Interviewer: How does a small helical protein cover a surface where exposed hydrophobic side chains sit among amides and charges of both signs?

Designer: It has to shield the oily parts from water without leaving the polar groups short of partners. That is the problem at this site on a calcineurin-like phosphoesterase family protein from Heliophilum fasciatum. All the structures and binding changes here come from computer prediction, with none measured at the bench.

Interviewer: The target sequence, possibly a single domain of the protein, is: MLGDYIDRGPQSYLTVRKLCELQQSFGKDHVVLLRGNHEQMAVDFFEQGCQDFLFNGGRATIKDFHKHDDELRDYVDFFKSLPAY

Our first lead is a minibinder of 92 residues: SNYLKNMSKEEKKLLIERLEIIQKKLKELESSTEIREGIKKVLREVPNEEMEKIADYGFKKYKGQGMEAMKELLEVLQDAVEDDLIYLRRHQ

In silico complex, binder last:
């Protein structure tokens, strides 16, 4: 899995949840999930206030998490746990 | 990290009230012919560091562009205000 899981269509939340569940079920030794540019922009937004995320599709992702009663900011540590490409 | 997570209950209530005022004023700008100056006026009247950073980034990003770019920036700000309100209301 090569990253850029968020901001790639209307189901960003479900995609992130499935990836979290795969990593939990199989562990990092059996499933390699790479962090993409969009996940890094989300990390930079929440940790450093870099605004690129809001202007590059991140708003739709934030809304999708809110629609499912979840918060994208709570997944920053998950994204950071993924090795960068 | 995220300043919204570390606020007291009283601070959250005050911020919600300020964000609601910003939200109302931004809504009024949807029909404005002076969106750029309207955004500056709103944030001068009701200061908010996060919204000021977003606006400054957008003014730089859309430098030299016309009304449609300012409408996009207005939408970015409106979304950011709504996102903060959703978070704060959930964590009161």
């Amino acid at each position: 899995m090569l990253g850029d899981y968020i901001d790639r269509g209307p189901q960003s939340y479900l995609t992130v949840r499935k990836l979290c569940e795969l990593q939990q079920s199989f562990g990092k030794d059996h499933v390699v999930l790479l962090r993409g540019n969009h996940e890094q922009m989300a990390v930079d937004f929440f940790e450093q206030g870099c605004q690129d995320f809001l202007f590059n599709g991140g708003r739709a992702t934030i809304k999708d998490f809110h629609k499912h009663d979840d918060e994208l900011r709570d997944y920053v540590d998950f994204f950071k746990s993924l090795p960068a490409y | 990290s995220n300043y919204l997570k570390n606020m007291s209950k009283e601070e959250k209530k005050l911020l919600i009230e300020r964000l609601e005022i910003i939200q109302k004023k931004l809504k009024e700008l949807e029909s404005s012919t002076e969106i750029r100056e309207g955004i500056k006026k709103v944030l001068r009247e009701v200061p908010n560091e996060e919204m000021e950073k977003i606006a400054d980034y957008g003014f730089k990003k859309y430098k030299g562009q016309g009304m449609e770019a300012m409408k996009e920036l207005l939408e970015v700000l409106q979304d950011a205000v709504e996102d903060d309100l959703i978070y704060l209301r959930r964590h009161q």

What happens with the edit E72F?

Designer: E72, on binder helix 5, forms a salt bridge with target R59. Replacing it brings a predicted loss. The new ring rests against target F55, but that apparently does not make up for the missing charge pair. Binder Y57 also stops packing against target D52.

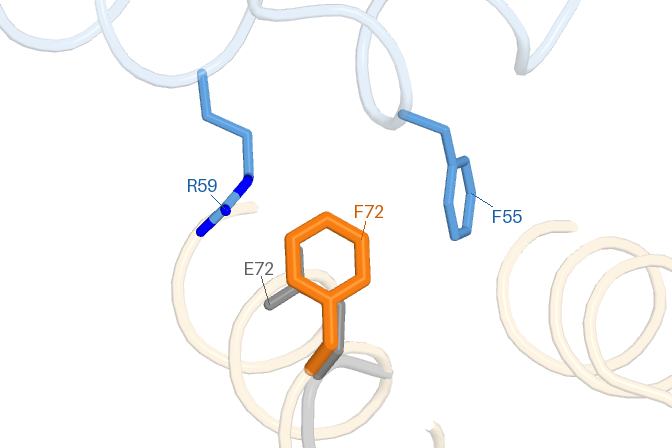
The E72F edit, with the old side chain in gray, the new one in orange and target F55 and R59 in blue. Dashes in these pictures mark polar contacts in a single prediction; a bond that most other predictions lack is treated as absent in the text.

Interviewer: What about Y62W, on helix 4?

Designer: Y62 lies against target F55. The prediction is essentially unchanged, so tyrosine stays. Tryptophan meets the same residue, and its larger ring seems to add nothing useful.

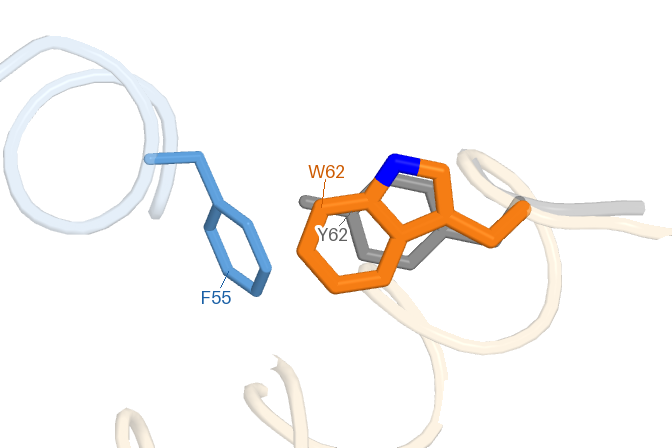
The Y62W edit beside target F55.

Interviewer: And S31G?

Designer: S31 sits on helix 2, with no consistent target contact. The calculation is indifferent, and the edit is set aside. Glycine makes no steady contact either, which probably explains it.

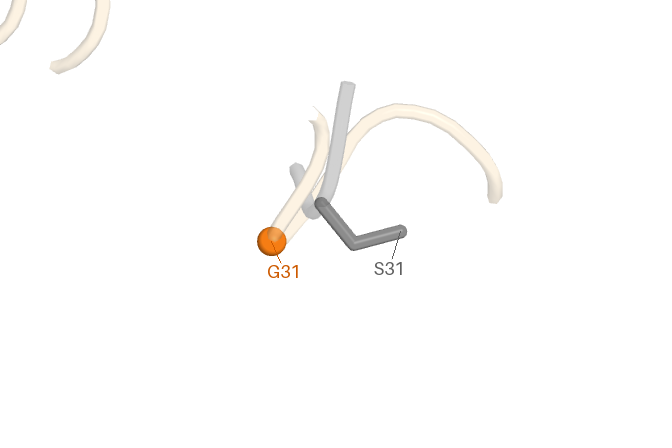
The S31G edit, with no target residue near enough to draw.

Interviewer: K53R keeps the positive charge. How does it fare?

Designer: K53, on helix 4, only grazes target Q51. There is no clear predicted gain or loss, and lysine stays. Arginine brushes target G49 as well as Q51, presumably too lightly to matter.

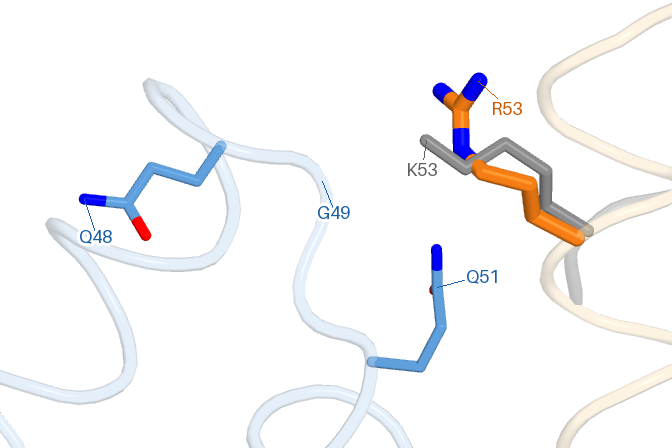
The K53R edit near target Q48, G49 and Q51.

Interviewer: What does L73F/I86Y/R90H do?

Designer: All are on helix 5. L73 touches target F55, and I86 touches target H66. R90 hydrogen-bonds to the target backbone at H66 and D70 and forms salt bridges with target D69 and E71. This candidate is strongly disfavored by the calculation. No reliable bound arrangement emerges, so crowding by the larger rings and the missing arginine charge are only possible causes.

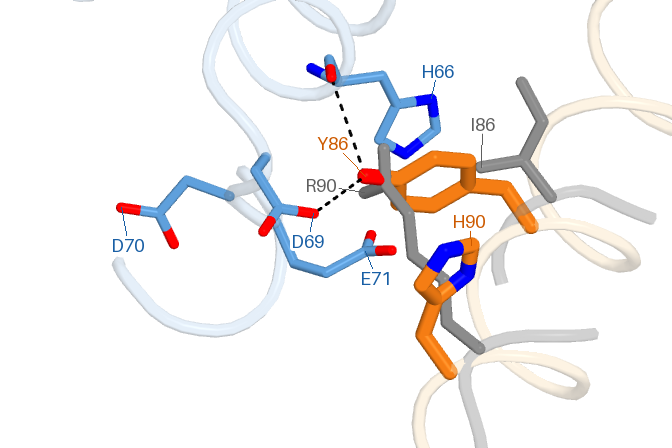
The R90H and I86Y edits with target H66, D69, D70 and E71.

Interviewer: And R90S by itself?

Designer: That replaces the same arginine, which reaches the target's acidic loop. The result is a predicted loss. Serine only skims target E71, and is probably too short to replace the salt bridges and backbone hydrogen bonds with anything else.

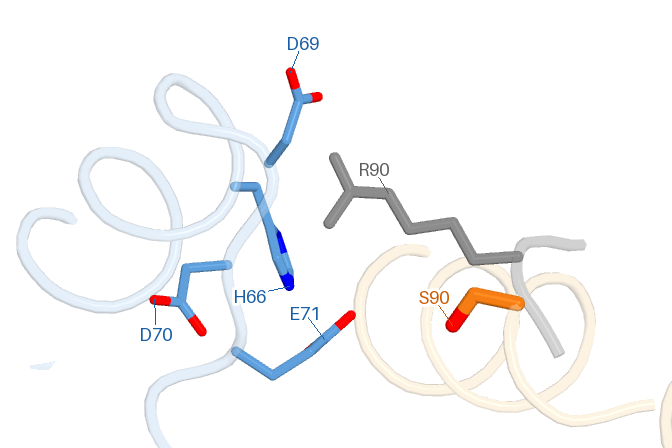
The R90S edit with target H66, D69, D70 and E71.

Interviewer: How about L4E/E72Q/D79R?

Designer: L4, on helix 1, lightly touches target R73. E72 pairs with target R59, and D79, on helix 5, with both target R59 and K63. The predicted loss is large, and the binder cannot be placed with confidence. Removing two acids and pointing an arginine at a positive patch plausibly causes repulsion, though the edits' effects cannot be separated.

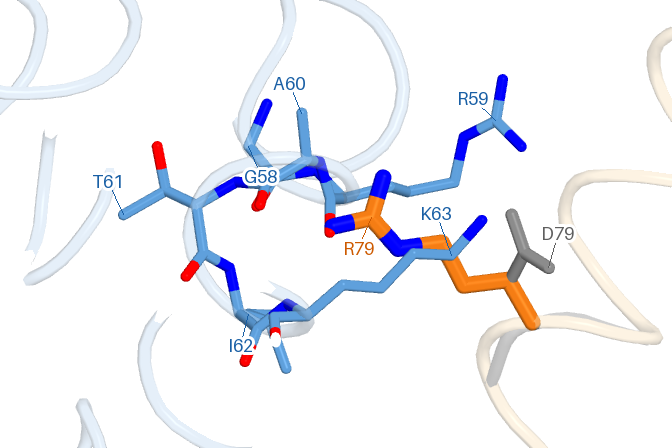
The D79R edit laid onto the earlier design's pose, with target residues including R59, I62 and K63.

Interviewer: What does the calculation make of Y57K?

Designer: Y57, on helix 4, lies against target Q51, D52 and F55 and hydrogen-bonds to D52. The candidate comes out about level with the current lead and is not kept. Lysine has the same neighbors and forms a salt bridge with D52. Elsewhere, binder S1 meets target F46 and binder E75 pairs with target R59, while binder K5 loses its bridge to target D74 and binder D79 loses its packing. These shifts may cancel.

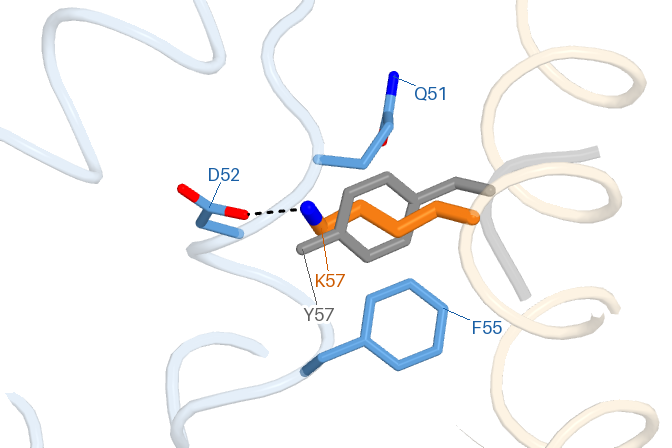
The Y57K edit with target Q51, D52 and F55.

Interviewer: What about L4P/K61L/E72Y?

Designer: L4 grazes target R73, K61 on helix 4 leans on target F55, and E72 bridges to target R59. The combination is disfavored by the calculation. Its bound position is too uncertain to read contacts from. Proline could disturb helix 1, and tyrosine cannot supply the charge that paired with R59.

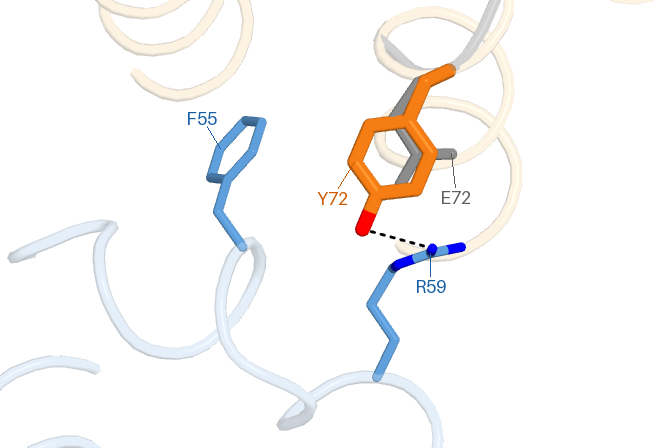
The E72Y edit with target F55 and R59.

Interviewer: And I54F/E75H/Y87F?

Designer: I54, on helix 4, sits against target Q51, L54 and F55. On helix 5, E75 just reaches target R59, and Y87 rests on target E71 and R73. Together the edits give a large predicted loss, with no dependable model of the complex. Phenylalanine may be too bulky at binder position 54, but removing an acid and a hydroxyl near charged target residues could also matter.

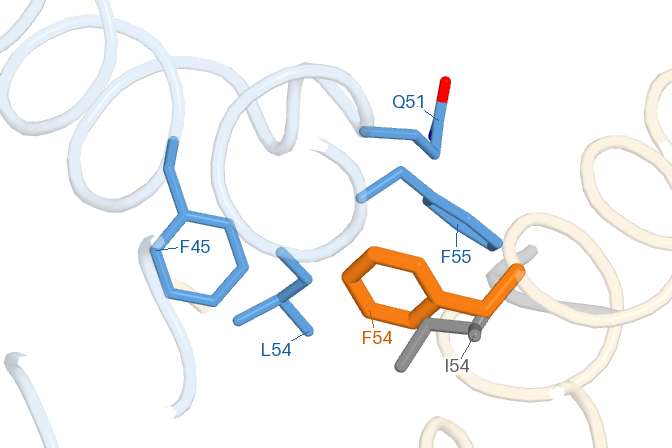
The I54F edit with target F45, Q51, L54 and F55.

Interviewer: How does L4R/K61F/E72I compare with the current lead?

Designer: The old residues again meet target R73, F55 and R59, respectively. The calculation strongly disfavors this candidate and finds no convincing placement for it. Every candidate so far that replaces E72 shows a predicted loss, suggesting that its salt bridge matters, although the other edits may contribute here.

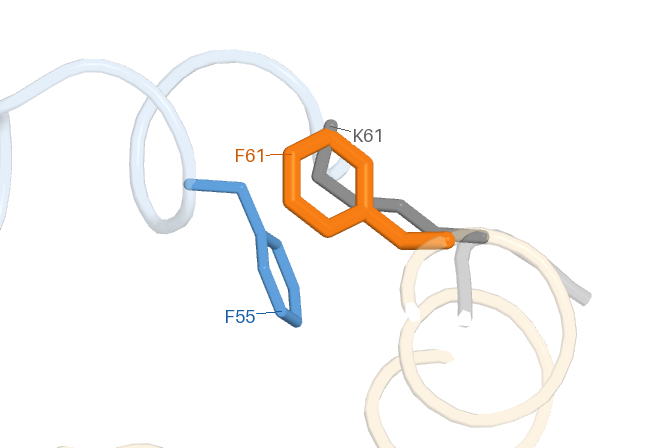
The K61F edit beside target F55.

Interviewer: What happens with N2Q/Y57K/H91Y?

Designer: N2, on helix 1, touches target R73, and Y57 covers target Q51, D52 and F55. H91, on helix 5, has no regular partner. This is a predicted loss. Q2 only brushes target F46 and E47, K57 bridges to target D52, and Y91 hydrogen-bonds to target D74. Binder K5 and D79 lose the same contacts as with Y57K alone, which is neutral, so the other edits or the combination are the likelier cause.

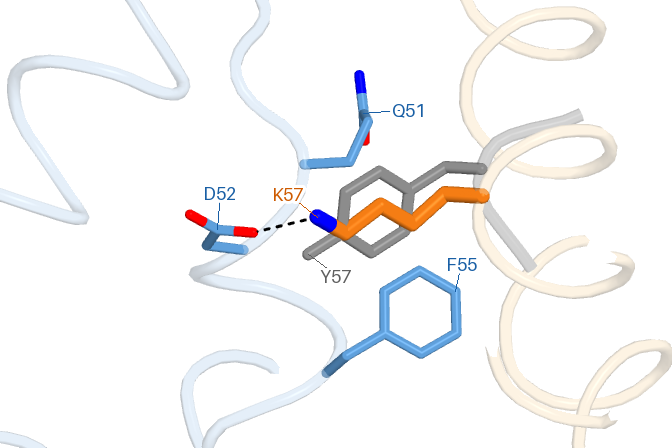
The Y57K edit of this combination, with target Q51, D52 and F55.

Interviewer: And the single edit D79Y?

Designer: D79 lies against target R59 and K63, making salt bridges to both. The predicted loss is large. No trustworthy bound structure remains, but this time one edit is responsible. The likely reading is that these basic side chains need a compact negative partner, which a bulky neutral ring cannot be.

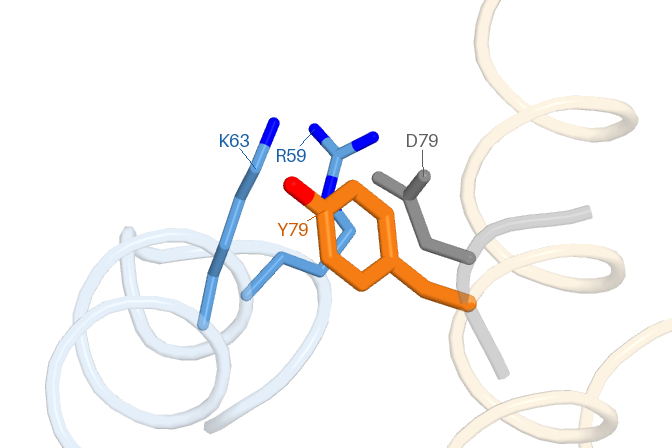
The D79Y edit with target R59 and K63.

Interviewer: What about Y57T/R90E/H91L?

Designer: Y57 contacts target Q51, D52 and F55, R90 holds the target's acidic loop, and H91 has no steady contact. The set is heavily disfavored by the calculation, leaving the binding geometry unresolved. Glutamate would plausibly be repelled by target D69 and E71, and threonine may be too short to cover what tyrosine does.

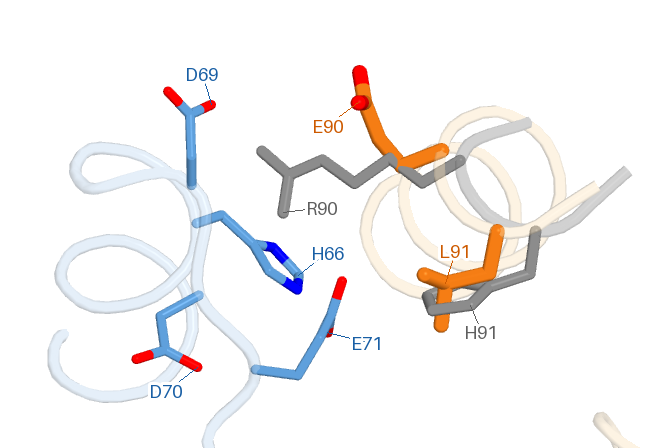
The R90E and H91L edits laid onto the earlier design's pose, with target H66, D69, D70 and E71.

Interviewer: What does R90Y do?

Designer: It replaces the arginine that bridges to target D69 and E71 and bonds to the nearby backbone. Predicted binding stays about the same, so the starting design remains the current lead. The binder sits differently, however. Y90 lies against target F45, F46, I62, E71 and R73 and hydrogen-bonds to H66 and E71. These contacts seem to compensate, so a positive charge is not the only option here.

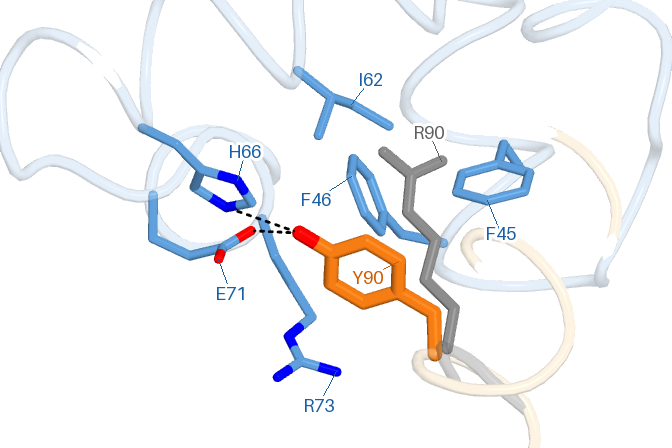
The R90Y edit, with the old binder laid onto the new pose, near target F45, F46, I62, H66, E71 and R73.

Interviewer: And I54T?

Designer: I54 is the helix 4 residue against target Q51, L54 and F55. The edit brings a large predicted gain, and this candidate becomes the current lead. Threonine still touches Q51 and F55, gives up target L54, and adds a hydrogen bond to Q51. Binder K53 also gains a hydrogen bond to the backbone of target Q48. Threonine is branched like isoleucine, but smaller and with a hydroxyl, which probably suits a spot bordered by both an amide and an aromatic ring.

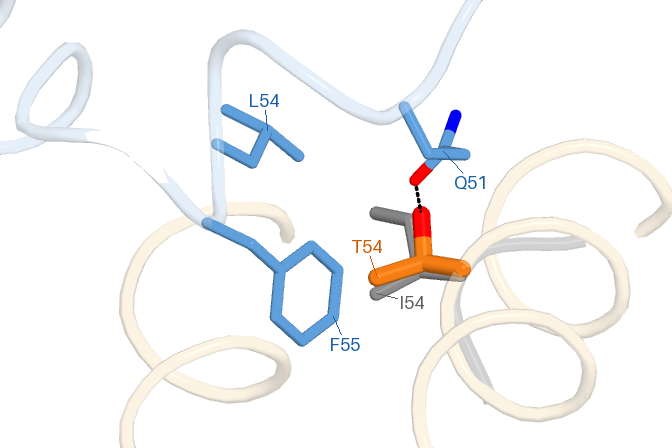
The I54T edit with target Q51, L54 and F55.

Interviewer: With T54 in place, how does Y57T/A80L/Y87R fare?

Designer: Y57 rests on target Q51 and F55 and hydrogen-bonds to target D52. On helix 5, A80 grazes target L54, and Y87 lies along target E71 and R73. A large predicted loss follows, without a credible bound arrangement. Threonine may leave F55 exposed, leucine may crowd the interface, or arginine may repel R73. None of these edits is tested alone.

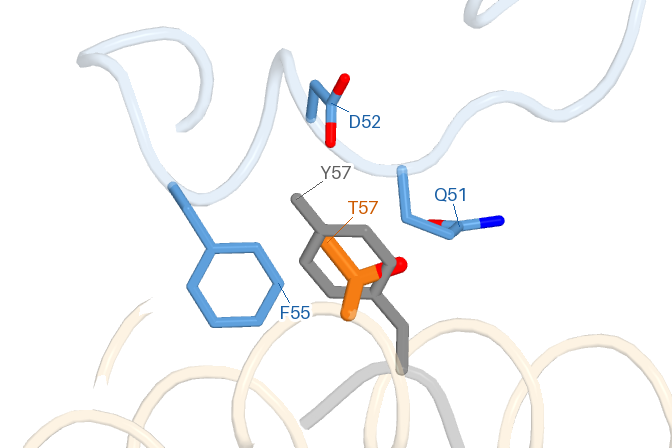
The Y57T edit with target Q51, D52 and F55.

Interviewer: And N48S/K63E/D83F?

Designer: Binder N48 and K63 are loop residues with no stable target contact, while D83, on helix 5, touches target I62 and H66. This candidate is favored by the calculation and becomes the current lead. S48 and E63 still have no steady partners, but F83 spreads across target R59, I62, K63 and H66. The bond from binder K53 to target Q48 disappears. A ring plausibly suits the isoleucine, the histidine and the hydrocarbon stems of the basic residues better than aspartate does, though the loop edits may share the credit.

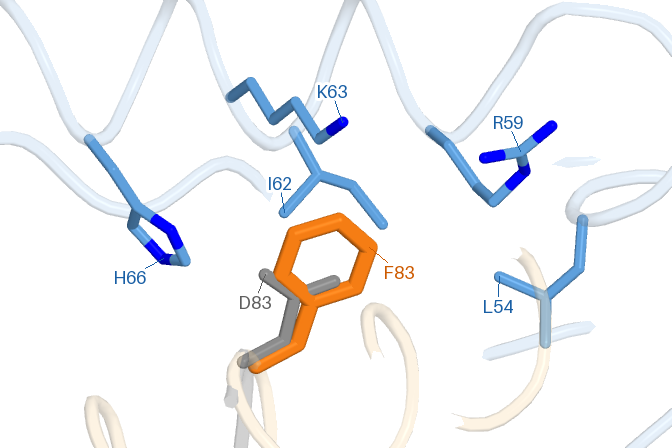
The D83F edit with target L54, R59, I62, K63 and H66.

Interviewer: Which design comes out best overall?

Designer: The one carrying N48S/I54T/K63E/D83F, with a large predicted gain over the start and a confidently modelled interface: SNYLKNMSKEEKKLLIERLEIIQKKLKELESSTEIREGIKKVLREVPSEEMEKTADYGFKKYEGQGMEAMKELLEVLQDAVEFDLIYLRRHQ

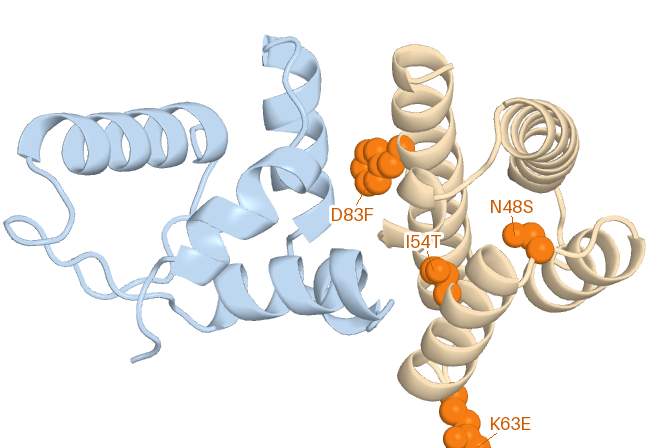
The whole final complex, with the target in pale blue, the binder in pale orange and side chains that differ from the start as orange spheres.

Interviewer: So what does this target want from a binder?

Designer: The predictions favor an interface carried by binder helices 4 and 5, with T54, Y57, K61, Y62, L73 and V76 gathered around target F55. They prefer a small hydrogen-bonding side chain at 54, facing target Q51, and accept tyrosine or lysine at 57 and tyrosine or tryptophan at 62.

Along helix 5, they favor acids at 72 and 79, opposite the target's R59 and K63 patch, and probably an aromatic ring at 83, over target I62 and H66. Binder position 90 seems to need reach, from arginine into the acidic loop or from tyrosine in a different pose.

They argue against trading the acids at 72 or 79 for rings, or shrinking 90 to serine. Less certainly, because the evidence comes from combined edits, they also discourage extra bulk at 54, a short side chain at 57, and like charges facing each other across the interface.